# Designing a nanobody against acylphosphatase

The target is acylphosphatase from unclassified Elusimicrobiota.

Target sequence: MMRLKLRISGSVQGVGYRFFMQGLARRQDLTGWVRNCSNGDVETEAQGQKERLEDFILQLEKGHPWAQVSKIMREPLPEKILEKGFEIRF

Starting nanobody, numbered sequentially along the chain: QVQLQESGGGLVQPGGSLRLSCAASGSISEFYFMGWYRQAPGKQREPVAISVDGGETFYAEPVKGRFTISRDNAQNKVYLQMNSLKPEDTAVYYCWLFDILPLKRSWGQGTQVTVSS

The two are predicted to dock like this:
Amino acid sequence: MMRLKLRISGSVQGVGYRFFMQGLARRQDLTGWVRNCSNGDVETEAQGQKERLEDFILQLEKGHPWAQVSKIMREPLPEKILEKGFEIRF
Amino acid sequence: QVQLQESGGGLVQPGGSLRLSCAASGSISEFYFMGWYRQAPGKQREPVAISVDGGETFYAEPVKGRFTISRDNAQNKVYLQMNSLKPEDTAVYYCWLFDILPLKRSWGQGTQVTVSS
């Protein structure tokens, strides 16, 4: 069980990317949240099994039909106990 | 693999309307993304509209306010209502369905839309 902060850069806003991420996270049993940043990036914290987080990151890079991801920065974070769900923050 | 068949294209005058339909073959479960792309002669394929599971929709800027994507869950069909059509909308329109896990994509064969005086 691990937690990551991800910052996704590219053409990633206005294309349903946060909803894509929420659906993907839920199917991978990840918890956390996602939001749009004012500079055009998408930012997320995601927590779950290491292998599922790695697949999540791969799909964030290549899986969205419209988005063009140029960079994903990742940073380890402390786990949150009893976190449930994966929510979009507006 | 699910096969997709588009219909409803044709020739229409500027300002007119068309409704495209996309029917899936075989047994399908819910797909997370559904949508439409288009490709004009000599141009790259471009996105038009996306419907996400949960009902959110997104549109390319050139069609925003004029096109509406919808779906009929009972019939497993996706629609594109196209209003206020312009010559720039002339293209082959492709339906697509995407599943997130596993990553599966299905594309239709396309239906021609021609907007001309």

All structures and binding effects here are computed, so experiments might show something different.

## CDR1 and CDR2 around the target's F19

Does F33T make the nanobody a weaker binder? Yes, it is predicted to be far weaker. In the parent, the best design so far, F33 of CDR1 rests against the target's F20 and H64. The variant cannot be placed reliably, so its contacts are unknown, but threonine is probably too small and polar to cover these rings. F33 stays.

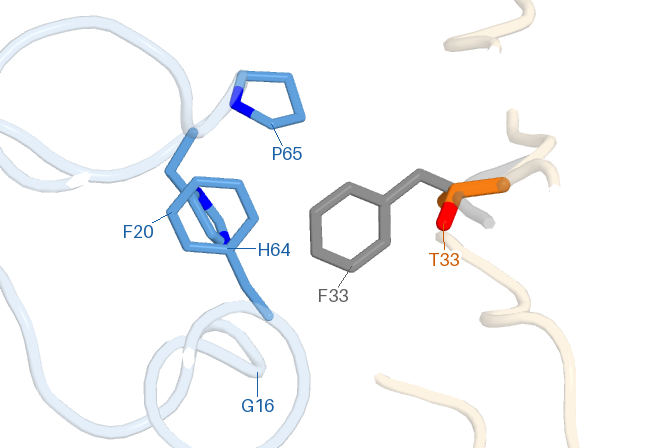
F33T laid onto the parent's pose, with the old side chain gray, the new one orange and target residues G16, F20, H64 and P65 blue. These views use one predicted model apiece and draw its polar contacts as dashes; some don't hold up in repeat predictions, and the text doesn't count them.

What effect does F58G have on affinity? Predicted affinity rises greatly, and this variant becomes the parent. F58 in CDR2 lies against the target's V15, G16 and F19, whereas glycine only grazes W66. The binder's E56 leaves target F19, but F31 gains contact with F19 and Q22, and E30 forms a salt bridge to target R26. Removing the ring may let the nanobody settle with CDR1 closer to the target helix.

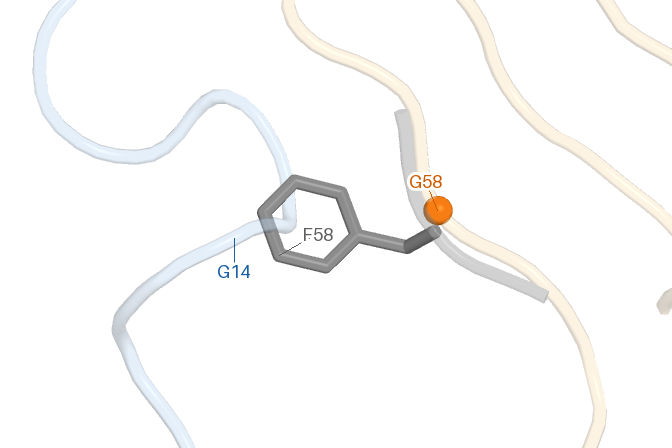
F58G near target G14, with the old binder laid onto the new pose.

If F31Y, F33L and V52A are introduced, is binding predicted to drop? No, it is predicted to rise, and all three carry forward. Y31 keeps the old ring's contacts with target F19, Q22, G23 and R26. L33 holds target F19 and H64 but gives up F20 and P65, while A52 in CDR2 keeps F19 and loses G16. The binder's E30 also loses its salt bridge. These losses do not explain the gain, and no single mutation can take the credit.

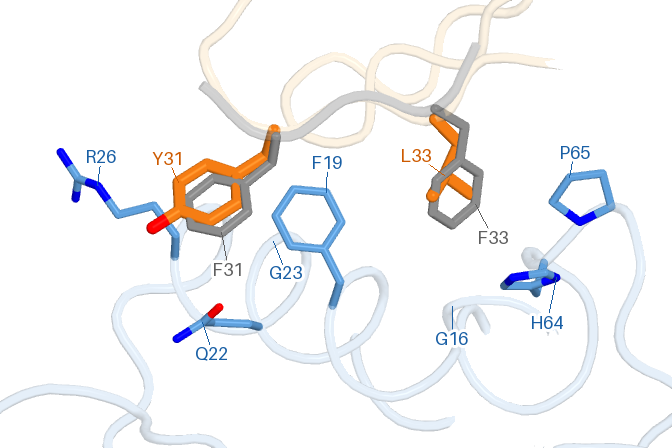
F31Y and F33L among target F19, Q22, G23, R26 and H64.

Is it true, as a colleague suggests, that Y31F, P102E and R105E together weaken binding? No, modelled binding is stronger, and this becomes the parent. The restored F31 touches the same four residues. In CDR3, position 102 still only brushes target R27, and E105 trades arginine's hydrogen bond to the target's G63 backbone for a faint touch on P65. Elsewhere, the binder's E30 regains target R26, W96 gains W66 and F98 gains P65. Added negative charge may suit this arginine-rich site, though neither new glutamate forms a salt bridge.

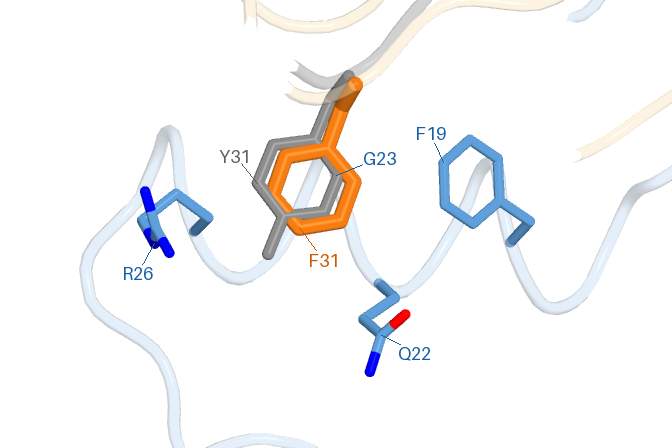
Y31F against target F19, Q22, G23 and R26.

## CDR3 and the surface around the target's F20 and P65

Do Y32M, F98Q and I100W make a weaker binder? Yes, a far weaker one in the prediction, so the parent stays. Y32 in CDR1 hardly reaches target F19, but in CDR3, F98 covers F20 and P65, and I100 fits against F19, F20, G23 and L24. The variant has no dependable pose. A polar glutamine and a bulky tryptophan could each disturb this largely nonpolar patch.

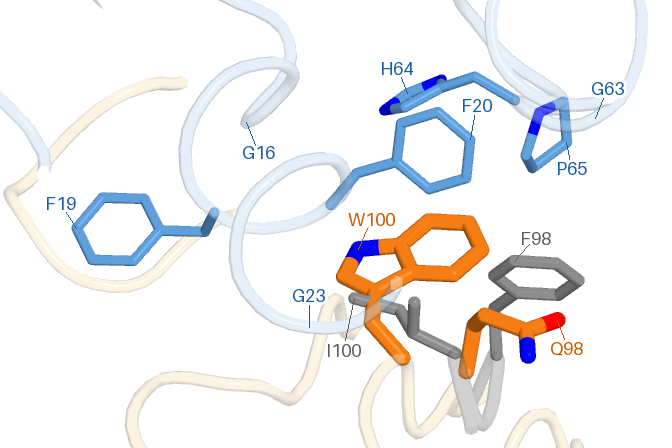
I100W and F98Q near target F19, F20, G23 and P65.

How do F31Y, F98G and I100V affect affinity? Computed affinity falls sharply, and none is kept. Y31 preserves the parent's contacts, but G98 has no stable contact and the shorter V100 no longer reaches target F19. The binder's L33 and W96 also lose target H64 and W66, respectively. Since an earlier parent carries Y31, the smaller CDR3 side chains are the likelier cause.

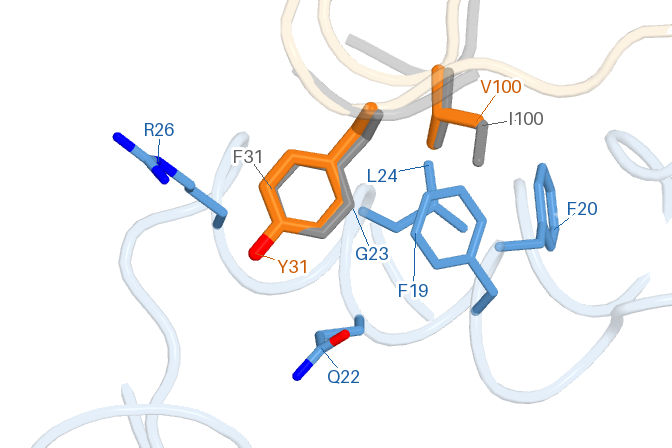
I100V and F31Y beside target F19, F20, G23, L24 and R26.

Assuming I50V, W96P and L103K are made, is binding expected to drop? Yes, it is expected to drop steeply, and the parent stands. There, I50 in CDR2 touches target V15 and W66, while in CDR3, W96 touches P65 and W66, and L103 touches R27 and Q59. No trustworthy placement emerges for the variant. Proline may distort the base of CDR3, and lysine may be repelled by target R27.

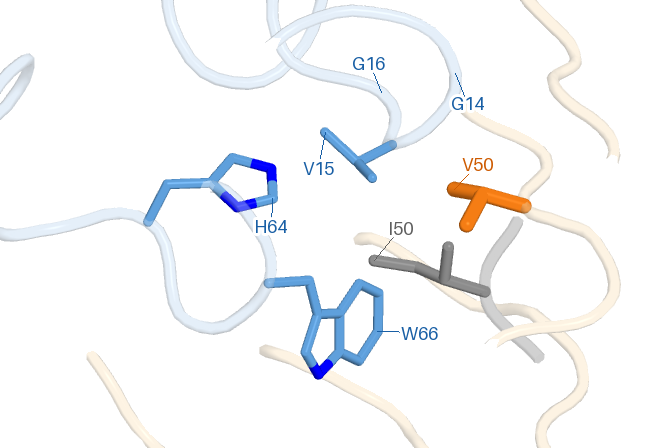
I50V near target V15, H64 and W66.

Would a colleague be justified in expecting poorer binding from D53E, W96F and L101F? Yes, predicted binding is poorer, and the variant is set aside. Either acid at CDR2 position 53 touches target F19. F96 keeps target P65 but loses W66, and F101 in CDR3 loses G23 while keeping R26, R27 and its backbone hydrogen bond to R27. The binder's L33 gains target P65, which may not make up for the smaller ring at 96.

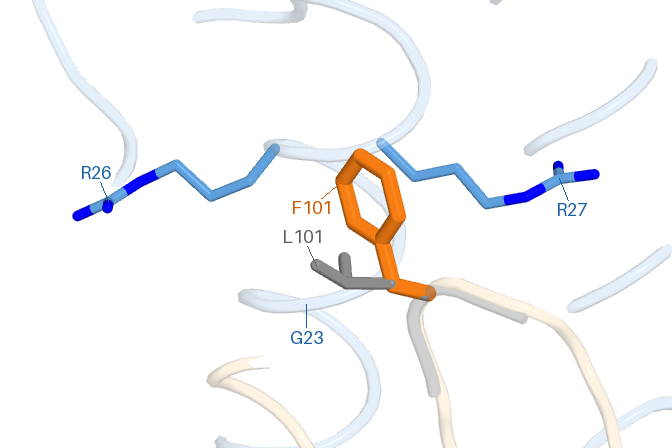
L101F beside target G23, R26 and R27.

## The target's arginines and its G14 to G16 loop

Do A52T, L101E and L103Q weaken the binder? Yes, greatly in the model, so the parent is retained. T52 touches target F19 as alanine does. E101 swaps leucine's packing for a salt bridge to target R26 and keeps its backbone bond, while Q103 holds Q59 but loses R27. The binder's E56 also loses hydrogen bonds to the target's G14 and V15 backbone. The new charge pair apparently cannot offset these losses.

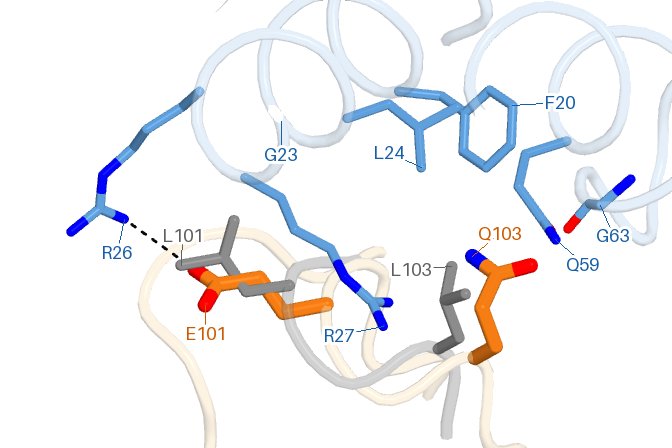
L101E and L103Q near target R26, R27 and Q59.

What happens to affinity with E56D, G58F and L101V? It is predicted to fall a long way, and the mutations are discarded. The parent's E56 in CDR2 hydrogen-bonds to the backbone of target G14, V15 and G16 and forms a salt bridge with R18. Aspartate, one carbon shorter, merely touches G16. F58 meets target V15 and W66, where it may crowd a loop that glycine leaves room for. V101 loses only target G23, and the binder's L33 and W96 lose H64 and W66.

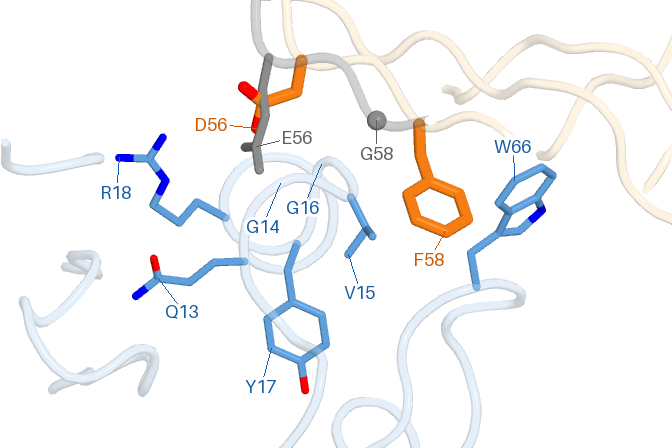
E56D and G58F by target G14, V15, G16, R18 and W66.

If L103E is introduced alone, is binding predicted to drop? Yes, it is predicted to drop heavily, so leucine stays. Glutamate keeps contact with target R27 and adds a salt bridge to it, but leaves Q59. Meanwhile, the binder's L101 loses its contact with target R26 and its backbone hydrogen bond to R27. The new pairing may pull the arginine or CDR3 out of position, and an exposed salt bridge often gains little because water already satisfies both charges.

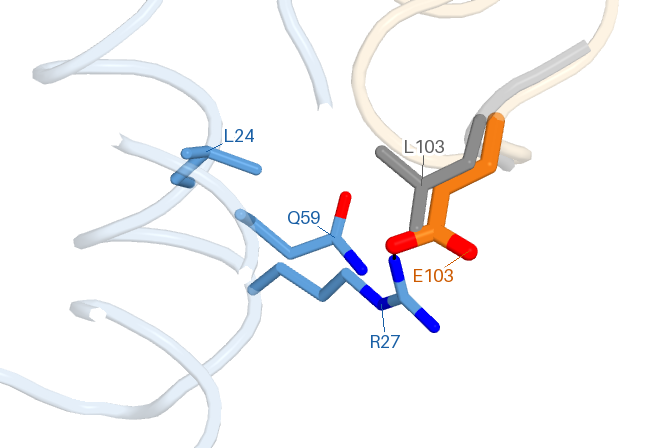
L103E beside target L24, R27 and Q59.

## The helix face and the target's W66

Is a colleague's hunch that F31L, D53L and I100L impair binding borne out? Yes, computed binding is much weaker, and the parent remains. L31 only skims the four target residues that phenylalanine covers, L53 loses F19, and L100 keeps F19 and F20 but not G23 or L24. The binder's L103 gains target L24, but L101 loses its packing on R26 and R27, and E56 its bond to V15. Shape seems to matter here as well as hydrophobicity.

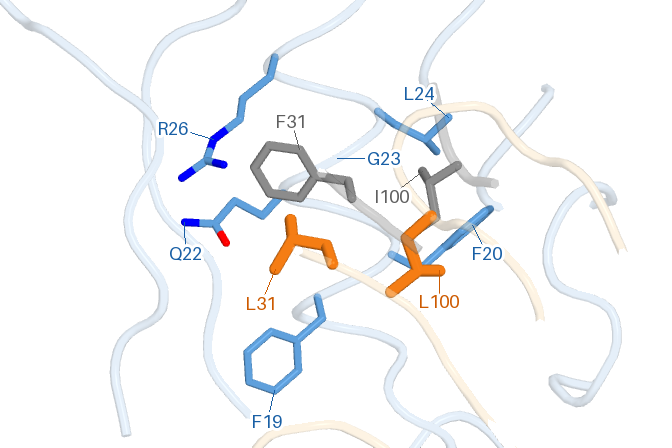
I100L and F31L along target F19, F20, Q22, G23, L24 and R26.

Do L33Y, I50R and L101F give a weaker binder? Yes, it is predicted to be far weaker and is not carried forward. In the parent, L33 meets target H64, I50 meets V15 and W66, and L101 meets G23, R26 and R27. The variant's pose is too uncertain to read. Putting a charged arginine against a nonpolar surface is one plausible cost, though this step cannot separate the three mutations.

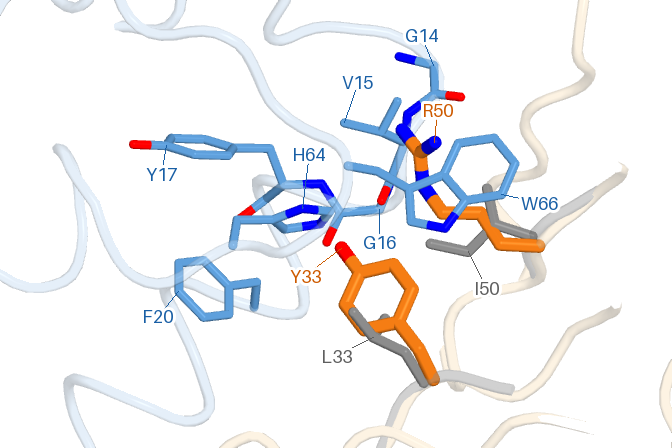
L33Y and I50R laid onto the parent's pose near target V15, F20, H64 and W66.

How does affinity respond to I50F, F98L and I100S? Modelled affinity decreases, and the parent is kept. F50 still touches target V15 and W66, and L98 still touches F20 and P65. S100 loses target F19 but hydrogen-bonds to the F20 backbone. The binder's E102 gains a backbone bond to target R27, while E30 loses its salt bridge, A52 its contact with F19, and framework Y37 its hydrogen bond to W66. Retaining nonpolar contacts at 50 and 98 may limit the damage.

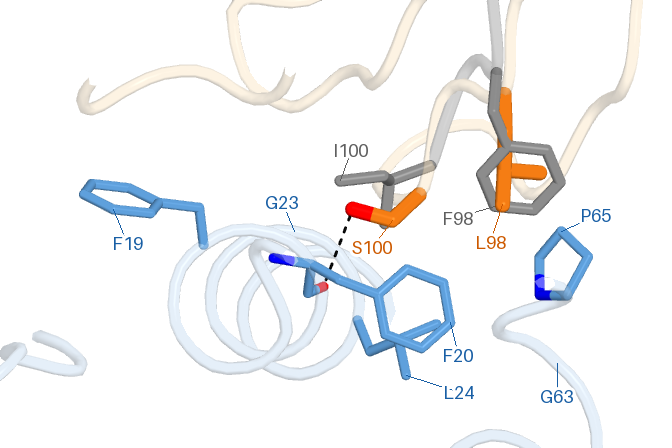
I100S and F98L near target F19, F20, G23, L24 and P65.

With I50T, D53R and F98Y in place, is binding expected to drop? Yes, a large drop is expected, and none is adopted. T50 keeps target W66 but loses V15, while R53 still touches F19 and Y98 still covers F20 and P65. The binder's E56 loses its salt bridge to target R18. The polarity at 50 or the charge reversal at 53 may contribute, but the contacts only partly explain so large a fall.

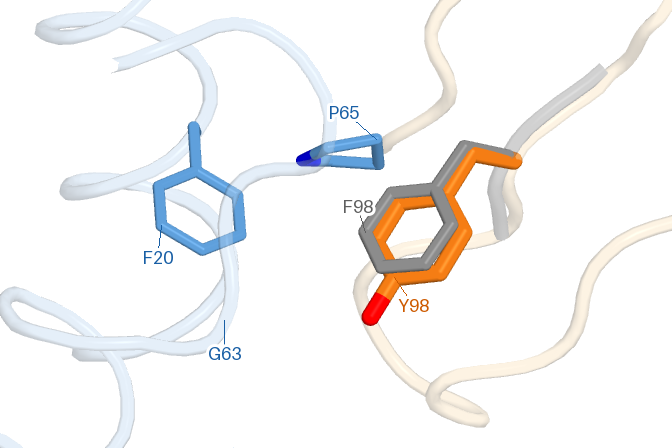
F98Y beside target F20, G63 and P65.

Does the F31Y, I50L and L101Q variant bind more poorly, as a colleague suspects? No, predicted binding is comparable, and the parent stays. Y31 keeps the ring's four contacts, and L50 keeps target V15 and W66. Q101 loses leucine's packing on target G23, R26 and R27 but retains the backbone hydrogen bond to R27, which suggests that this side chain's packing is dispensable, unless the other mutations compensate.

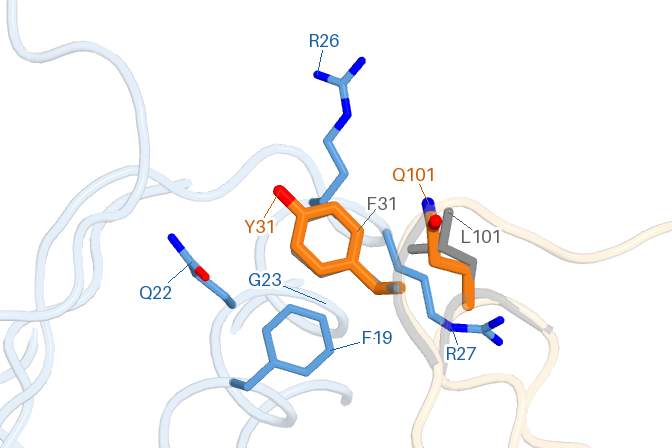
F31Y and L101Q by target F19, Q22, G23, R26 and R27.

## The whole interface

The best design comes from the fourth step and is predicted to bind far more strongly than the start, with a confidently modelled interface. It carries F33L, V52A, F58G, P102E and R105E.

Its sequence is: QVQLQESGGGLVQPGGSLRLSCAASGSISEFYLMGWYRQAPGKQREPVAISADGGETGYAEPVKGRFTISRDNAQNKVYLQMNSLKPEDTAVYYCWLFDILELKESWGQGTQVTVSS

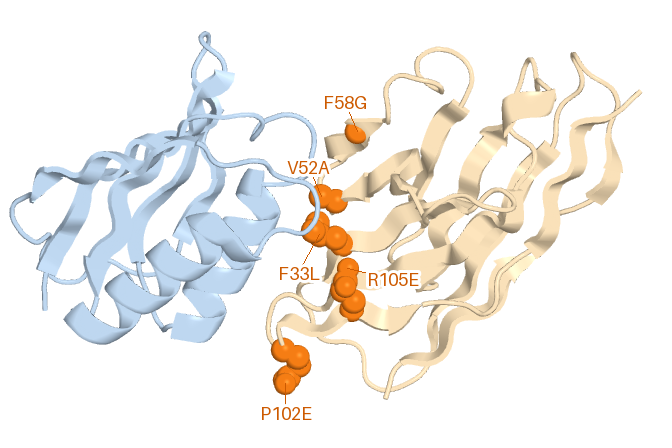
The final complex, with the target pale blue, the binder pale orange and side chains that differ from the start as orange spheres.

Along the target helix from F19 to R27, the predictions favor an aromatic ring at binder position 31, isoleucine at 100 and leucine at 103. Over the target's V15, F20 and H64 to W66, they favor leucine at 33, isoleucine or leucine at 50, tryptophan at 96 and phenylalanine at 98, with framework Y37 and P47 beside W66.

Around this nonpolar core, they favor glycine at 58 and glutamate at 56, which reaches the target's G14 to G16 backbone and R18. The binder's E30 pairs with target R26, and position 101 makes a backbone hydrogen bond to R27 while allowing some variety in its side chain.

Only positions 33, 58 and 103 are tested singly, so the other preferences are inferred from contacts and combined mutations. On that evidence, the predictions favor avoiding bulk at 58, small or polar side chains in the core, and new salt bridges that come at the expense of existing packing and backbone hydrogen bonds.